User: The target is an acetyltransferase from Gammaproteobacteria: MSFYLRFPSSVRLTRIVILMNVSLSNKLFNFVKKIKPKAIITYRSLVFFSLAKLKYFSNVNFEKKIKIIQRMSIQGEGFITFKEGCVMGVFPSPNFYKGEIYLEARSSTSKINIGRRVFINNNATIISDKSSITIGDDTLIGPNFICFDSNFHPLNPEKRLSDDYSCNPVTIGNNVFIGANVTVLQGVTIGDNSVIGAGLVVCSDIPSNVIVKASSTHECKLIKSI

The starting nanobody, numbered sequentially rather than by an antibody scheme, is: QVQLQESGGGLVQAGGSLRLSCAASGIEFRALIMGWYRQAPGKQRELVAVIFKAFTDYADSVKGRFTISRDNAKNTVYLQMDSLRPEDTAVYYCNAKGAWSPDLEYWGQGTQVTVSS

Predicted starting complex, target first:
């Protein structure tokens, strides 16, 4: 039997082995997709704390190990501190598999301080530009939370591209409940034990011990420098 | 996976007391609205009590006799039932709802409470 005649047979066997390897790869891919959520959570926690131990997040401090349920991204030059017992994310919930909690302490002076036993639901975005964001103990935060200590751009149209913009501390008190899809703007203080209804944009201070619900009207404020 | 396990049901004489317990697992317990429902034979399931954080509410028929409480360290909600009446006889169900998503609702298997006259 000639070597050339065996080459076509070898090619067919190689194609069968390649097709079997593709089928095995698809089976492994489907198995990974079926891995129980606790295995994914364990992997995310291992990766995050391994990166922290290797000082990839040199400016992140933990009082004790926290629970990482959703993938969490850390960015920026500033400081992020977690007190003990925090839980970052939830399962089951939308975005568990493909979303993330994003924390950015952007400048070297910026700070994000997260208190004891704080629960932050999936897809939070917390960005401290130049000041600070503080979340008090036992506060529960709903999904898609947005919090900035900065306007990032001036409100004055003539200064739009300048650095002349508001950047003031945000303080969320202890034992606060924040509904889904809430945005907290720069300079806001939310008092202890208060409840913030879903979908609100919090643009002014909230007293302690109140429930804030959506209004049926919109509030408008003219830009003073116009 | 959230699972709810009730306990503490049984037979009791009228005027007596029982304490129901419901242990939750599989999700952040503090983020759950916990409740007790009951269903007597041939009747619709009705709300008995609900608790979220420090906030509680009760059905009018049980106010002053029943007390709902929770222990977050034990992931457990309780229903203290005092001054029991024969009309309190029912299967009692533990219920949990996600505080941010009412479609995340979970039920226990139920525990029988029987109040004899």
């Amino acid at each position: 039997m000639s070597f050339y005649l065996r080459f076509p047979s070898s090619v067919r066997l190689t194609r069968i082995v390649i097709l079997m390897n593709v089928s095995l790869s698809n089976k492994l891919f489907n198995f990974v997709k079926k891995i129980k959520p606790k295995a994914i959570i364990t992997y995310r926690s291992l990766v995050f704390f391994s990166l922290a131990k290797l000082k990839y997040f040199s400016n992140v401090n933990f009082e004790k190990k926290i629970k990482i349920i959703q993938r969490m991204s850390i960015q920026g030059e500033g400081f992020i501190t977690f007190k003990e017992g925090c839980v970052m994310g939830v399962f089951p919930s939308p975005n568990f598999y493909k979303g993330e909690i994003y924390l950015e302490a952007r400048s070297s002076t910026s700070k994000i301080n997260i208190g004891r036993r704080v629960f932050i639901n999936n897809n939070a975005t917390i960005i401290s530009d130049k000041s600070s964001i503080t979340i008090g103990d036992d506060t529960l935060i709903g999904p898609n939370f947005i919090c900035f200590d900065s306007n990032f751009h001036p409100l004055n149209p003539e200064k739009r591209l300048s650095d002349d913009y508001s950047c003031n501390p945000v303080t969320i008190g202890n034992n606060v409940f924040i509904g889904a899809n809430v945005t907290v703007l720069q300079g806001v203080t939310i008092g202890d034990n208060s409840v913030i209804g879903a979908g609100l944009v919090v643009c002014s201070d909230i007293p302690s011990n109140v429930i804030v619900k959506a209004s049926s009207t919109h509030e408008c404020k003219l830009i003073k420098s116009i | 996976q959230v699972q709810l396990q009730e306990s503490g049901g049984g037979l009791v004489q009228a005027g007596g007391s029982l304490r129901l317990s419901c242990a939750a697992s599989g999700i952040e317990f503090r983020a759950l609205i916990m409740g007790w429902y009951r269903q007597a034979p041939g009747k619709q399931r009705e709300l008995v009590a609900v608790i979220f954080k420090a906030f509680t509410d009760y059905a009018d028929s049980v106010k002053g006799r029943f007390t709902i409480s929770r222990d977050n360290a034990k992931n457990t909600v309780y229903l203290q039932m005092d001054s029991l009446r024969p009309e309190d006889t029912a299967v009692y169900y533990c219920n949990a709802k996600g505080a941010w998503s009412p479609d995340l609702e979970y039920w226990g298997q139920g525990t029988q409470v029987t109040v004899s006259s």

Reply: All structures and binding effects here are computed predictions, not measurements.

User: Would I27W/A99W strengthen the binder's grip? Its I27 in CDR1 has no steady contact, and A99 in CDR3 rests against target F177.

Reply: No, it is predicted to weaken the grip. The variant has no reliable pose, so crowding by either tryptophan is only a guess. The starting design remains the template.

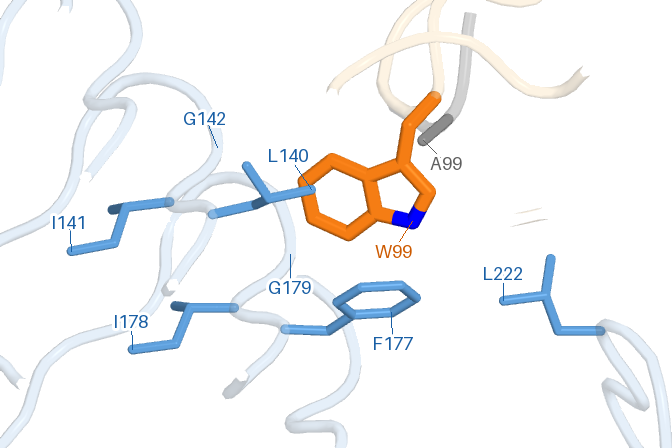
A99W near target L140 and F177, with the old side chain gray, the new one orange and target residues blue. Throughout, dashed lines are the polar contacts of just the one model drawn; the text goes by what most predictions agree on, which may be fewer bonds.

User: K97Q/W100F alters CDR3, where K97 has no steady contact. Binder W100 lies against target F119, N121, L140 through P143, F177 and G179, and hydrogen-bonds to the I178 backbone. True or false: variant and template bind about equally?

Reply: False; the variant is predicted to bind worse, and its placement is uncertain. Phenylalanine is smaller and lacks tryptophan's hydrogen-bonding NH, which may matter.

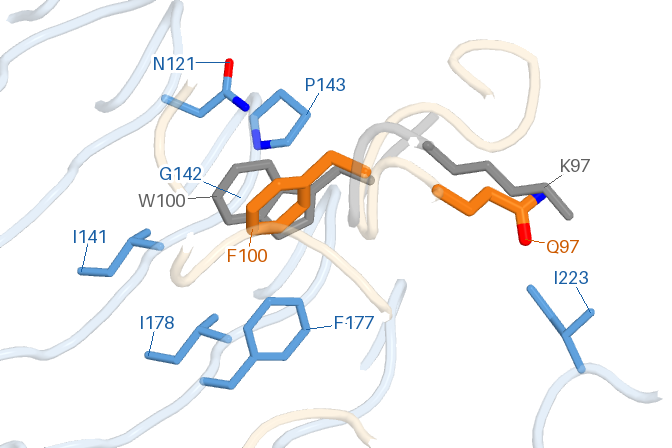
W100F and K97Q, with target P143, F177 and I178.

User: Does A54E/S101Y make this a weaker binder? Neither its A54 in CDR2 nor S101 in CDR3 steadily touches the target.

Reply: Not weaker; predicted to be stronger, in fact, and it becomes the template. Binder Y101 meets target P94 and P143, A31 now touches target F119, and E54 has no steady partner. Aromatic rings stack well on prolines, a plausible explanation, though neither change is tested alone.

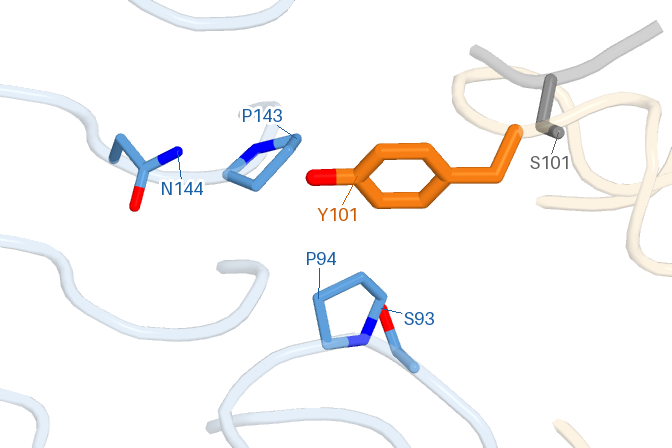
S101Y beside target P94 and P143.

User: Is binding worse after E28Y/K53M? Binder E28 in CDR1 touches target F119, while K53 in CDR2 hydrogen-bonds to target N175 and leans on F177.

Reply: No, predicted binding is better, and both changes carry forward. Binder Y28 contacts target V90 and F119 and hydrogen-bonds to the F91 backbone, while M53 lies along target N175 and F177. Binder I27 also reaches target K67, and R30 engages target D138. Uncharged side chains probably suit these largely hydrophobic patches.

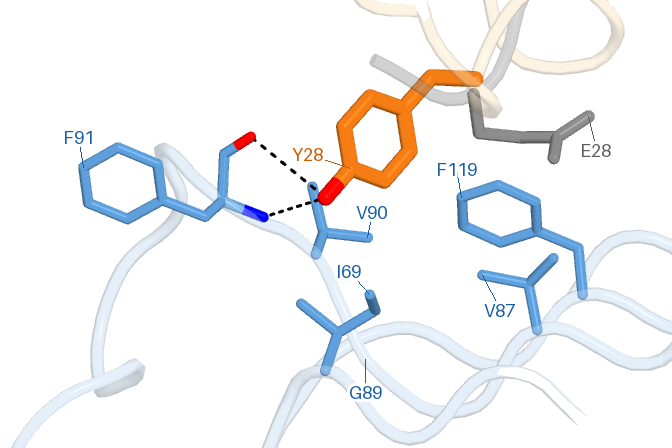
E28Y among target V90, F91 and F119.

User: Would Y28D/W100F tighten the grip? It replaces the binder's tyrosine beside target V90 and its tryptophan bonded to target I178.

Reply: No, the predicted grip is far weaker, with no dependable pose. Aspartate would put charge against a hydrophobic patch, perhaps compounding the loss of tryptophan.

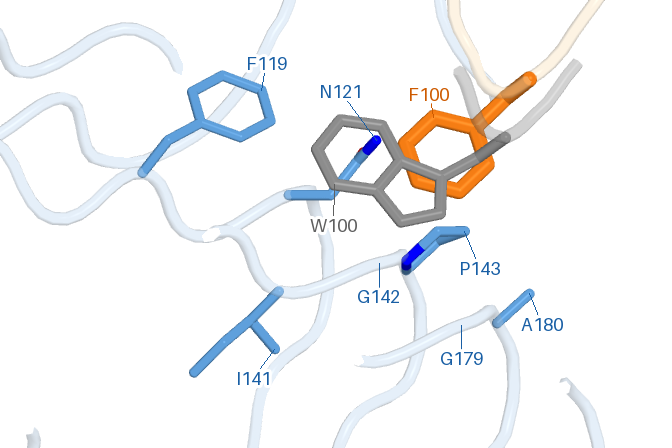
W100F near target F119, N121 and P143.

User: In CDR3, A99 touches target F177 and Y106 has no steady contact. Claim: A99T/Y106T binds about as well as the template. True or false?

Reply: False; modelled binding is worse. T99 still touches target F177, but binder R30, A31 and W100 lose contact with target L140, F119 and N121, respectively. Either threonine might shift how the loops sit.

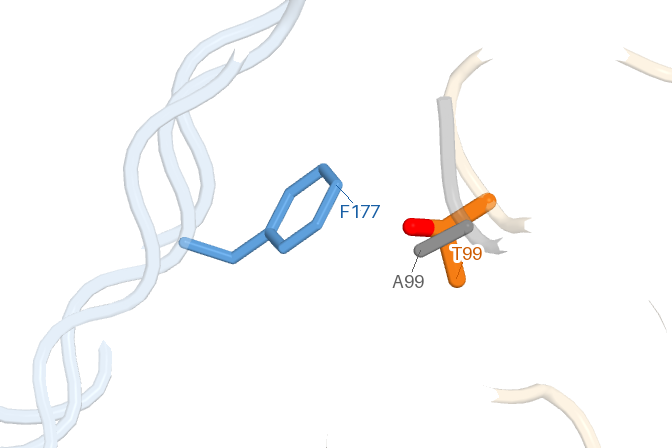
A99T beside target F177.

User: Can you tell me whether Y28M/W100Y weakens the binder? Its Y28 and W100 hydrogen-bond to the target backbone at F91 and I178.

Reply: Yes, it is predicted to be much weaker, and cannot be placed reliably. Methionine lacks tyrosine's hydroxyl and tyrosine differs from tryptophan in shape, so both bonds may suffer.

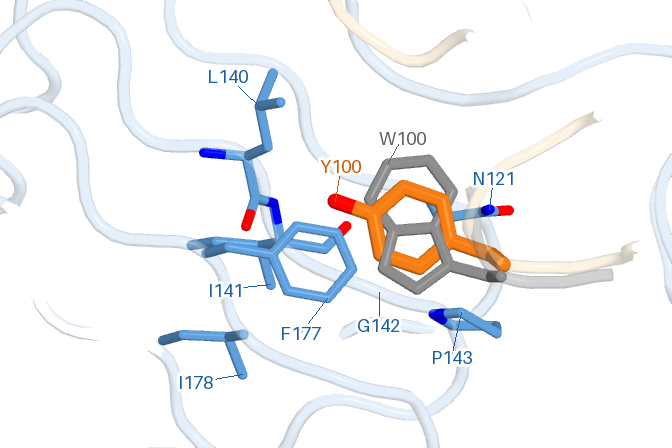
W100Y laid onto the template's pose, near target P143, F177 and I178.

User: Is the binder worse after F52V/Y106M? Its F52 in CDR2 sits against target F177, while Y106 has no steady partner.

Reply: Yes, far worse in the prediction. No trustworthy pose emerges, but valine may be too short to replace the contact between aromatic rings.

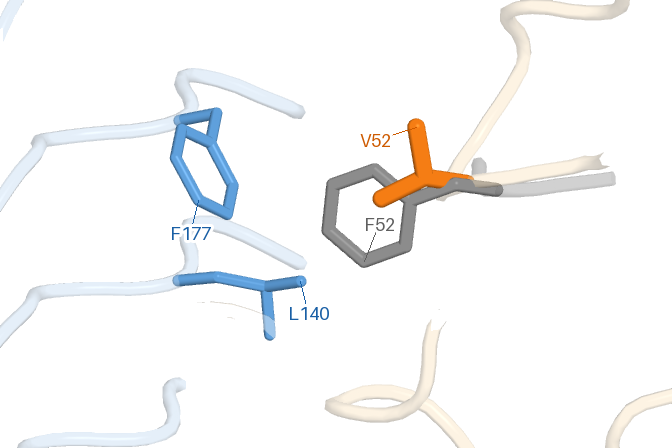
F52V near target L140 and F177.

User: Would W100L/L104I strengthen binding? Binder W100 covers the surface around target G142, and L104, also in CDR3, touches target P92.

Reply: No, computed binding falls sharply, leaving the pose unresolved. Leucine is hydrophobic but probably cannot substitute for a broad, flat ring; the effect of L104I is not separable.

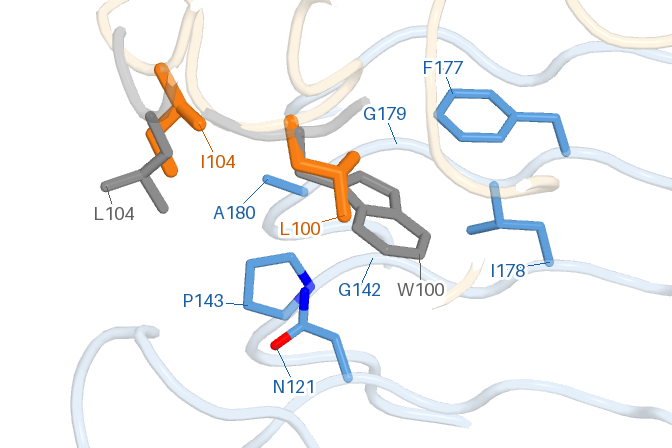
W100L and L104I, with target G142, P143 and F177.

User: Y28I/F52S removes the binder's rings against target V90 and F119, and against F177. True or false: it binds about like the template?

Reply: False; it is expected to bind far worse, with no clear placement. Losing aromatic packing in two loops at once is a likely cause.

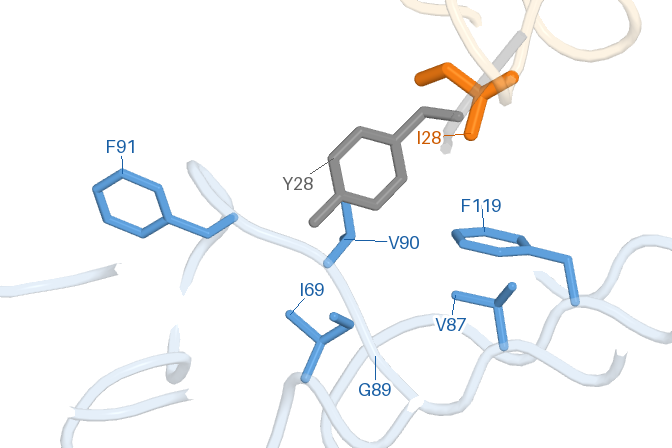
Y28I among target V90, F91 and F119.

User: Binder R30 in CDR1 forms a salt bridge with target D138, hydrogen-bonds to the R117 and D138 backbones, and touches L140. Binder M53 contacts target N175 and F177. Does R30E/M53Q make a weaker binder?

Reply: Yes, a much weaker one by prediction. Its pose is uncertain, but glutamate could repel target D138, and glutamine may be too polar for F177.

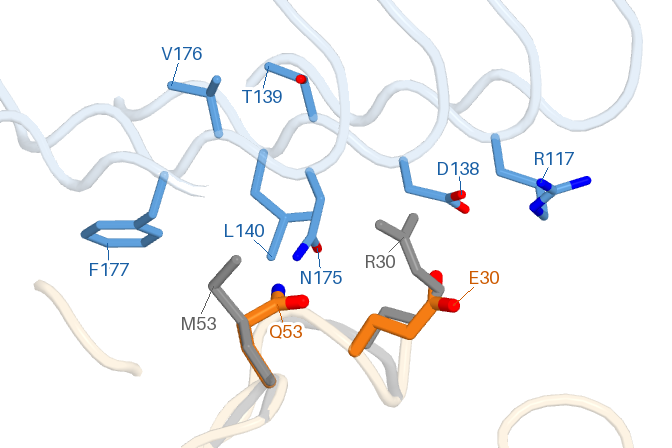
R30E and M53Q laid onto the template's pose, near target R117, D138, N175 and F177.

User: Is binding worse after I27V/M53V? Binder I27 touches target K67, and M53 spans target N175 and F177.

Reply: Yes, predicted binding is far worse, without a settled pose. Both positions stay hydrophobic, so side-chain reach or shape may matter.

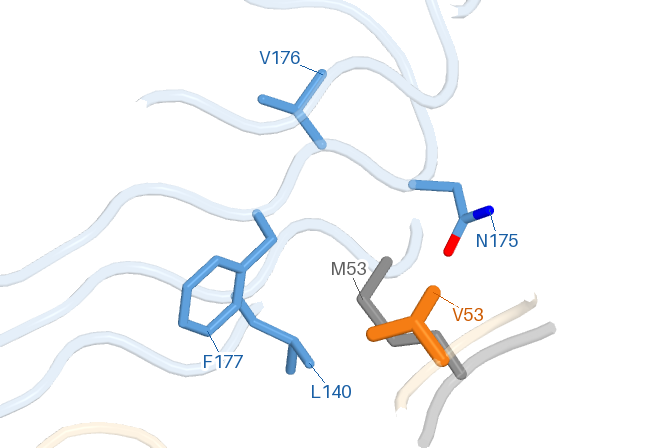
M53V near target N175 and F177.

User: Would R30S/W100H improve the grip? Binder R30 pairs with target D138, and W100 bonds to target I178.

Reply: No, the modelled grip weakens greatly, and no new contacts can be trusted. Serine cannot form the salt bridge, and histidine probably covers too little surface.

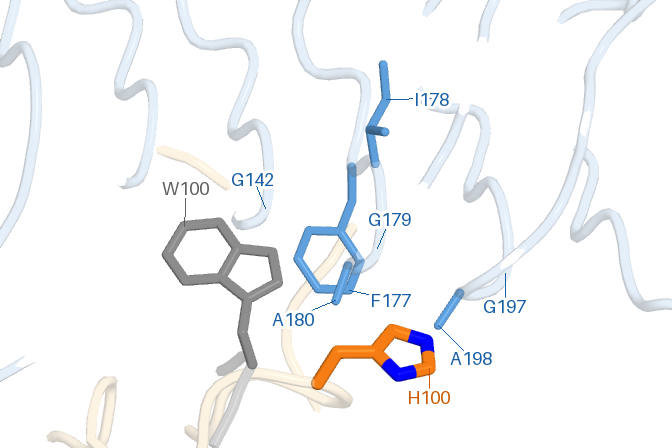
W100H near target G142, F177 and I178.

User: In the template, E54 now hydrogen-bonds to target N175, as W100 does to target I178. Claim: E54R/W100F leaves binding about equal. True or false?

Reply: False; it is predicted to bind far worse. Binder R54 only grazes target N175 and N193. F100 keeps part of the tryptophan's footprint but loses the bond to target I178. Binder I27 also leaves target K67, and Y28 loses its bond to target F91, suggesting that the loosening spreads to CDR1.

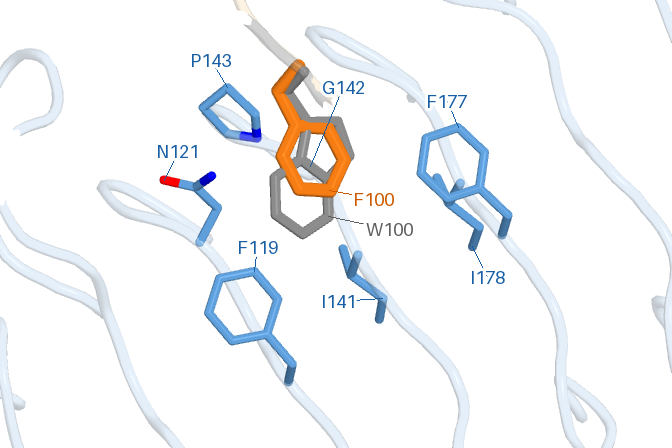
W100F among target F119, P143, F177 and I178.

User: I wonder whether Y28E/E54R weakens the binder. Its Y28 contacts target V90, F91 and F119, and its E54 bonds to target N175.

Reply: Yes, it is predicted to be weaker. E28 retains only target F119, R54 hydrogen-bonds to the target N193 backbone, and binder R30 trades packing and a backbone bond at target D138 for packing against R117. The lost tyrosine contacts may explain the decline, though E54R could contribute.

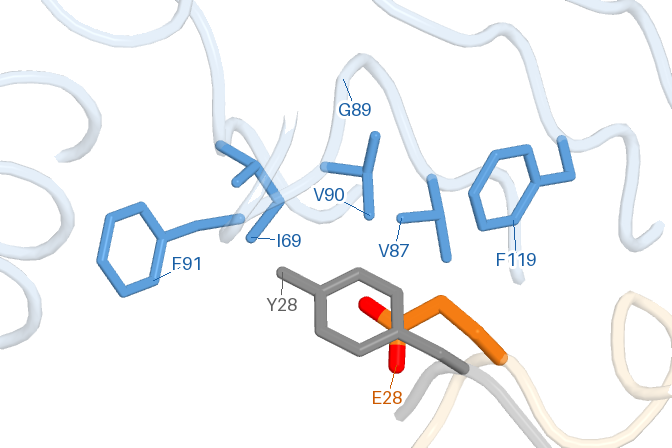
Y28E near target V90, F91 and F119.

User: Is the binder worse after A31I/P102E? Its A31 in CDR1 touches target F119, and P102 in CDR3 has no steady contact.

Reply: No, it is predicted to bind better and becomes the template. I31 stays against target F119, while E102 contacts target V90 and S93 and hydrogen-bonds to N121. Binder Y101 gains a hydrogen bond to target N144, and D103 pairs backbone to backbone with target P92. Removing proline may let CDR3 settle closer, although binder I27, Y28 and R30 lose contact with target K67, F119 and L140, respectively.

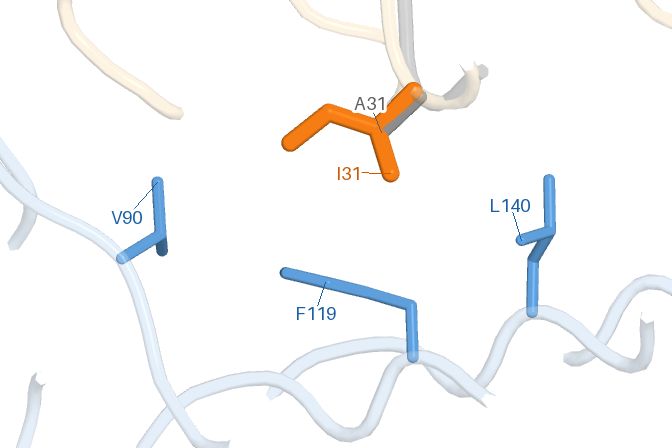
A31I near target V90, F119 and L140.

User: Which design ranks highest, and what does this target want?

Reply: The best carries E28Y/A31I/K53M/A54E/S101Y/P102E: QVQLQESGGGLVQAGGSLRLSCAASGIYFRILIMGWYRQAPGKQRELVAVIFMEFTDYADSVKGRFTISRDNAKNTVYLQMDSLRPEDTAVYYCNAKGAWYEDLEYWGQGTQVTVSS

It is predicted to bind far better than the start, with moderate confidence in its interface.

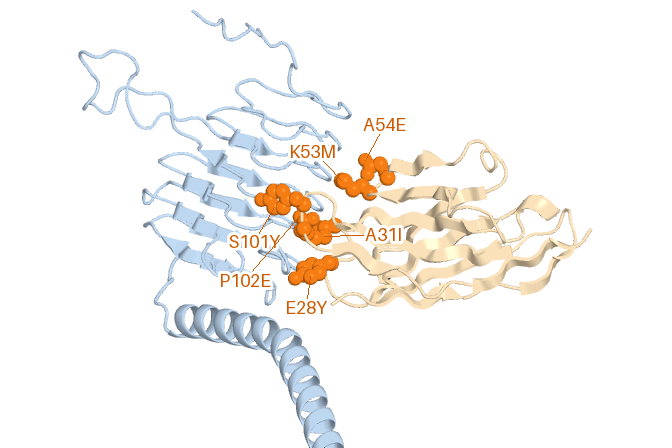
The whole final complex, with the target pale blue, the binder pale orange and side chains that differ from the start as orange spheres.

Because the changes come in pairs, individual preferences are inferred. The predictions favor binder W100 at the center, covering the surface around target G142 and bonding to the I178 backbone. Beside it, they favor aromatic F52, long hydrophobic M53 and small A99 around target F177, with binder E54 accepting a hydrogen bond from target N175.

In CDR1, they favor aromatic Y28 at target V90 and F91, positive R30 at target D138, and hydrophobic I31 at target F119. In CDR3, they favor the Y101 ring against the target's prolines and a hydrogen-bond acceptor, E102, near target N121.

They argue against replacing binder W100 even with another aromatic, removing the rings at 28 or 52, shortening 53, enlarging 99, reversing the charge at 54, or giving up the positive charge at 30.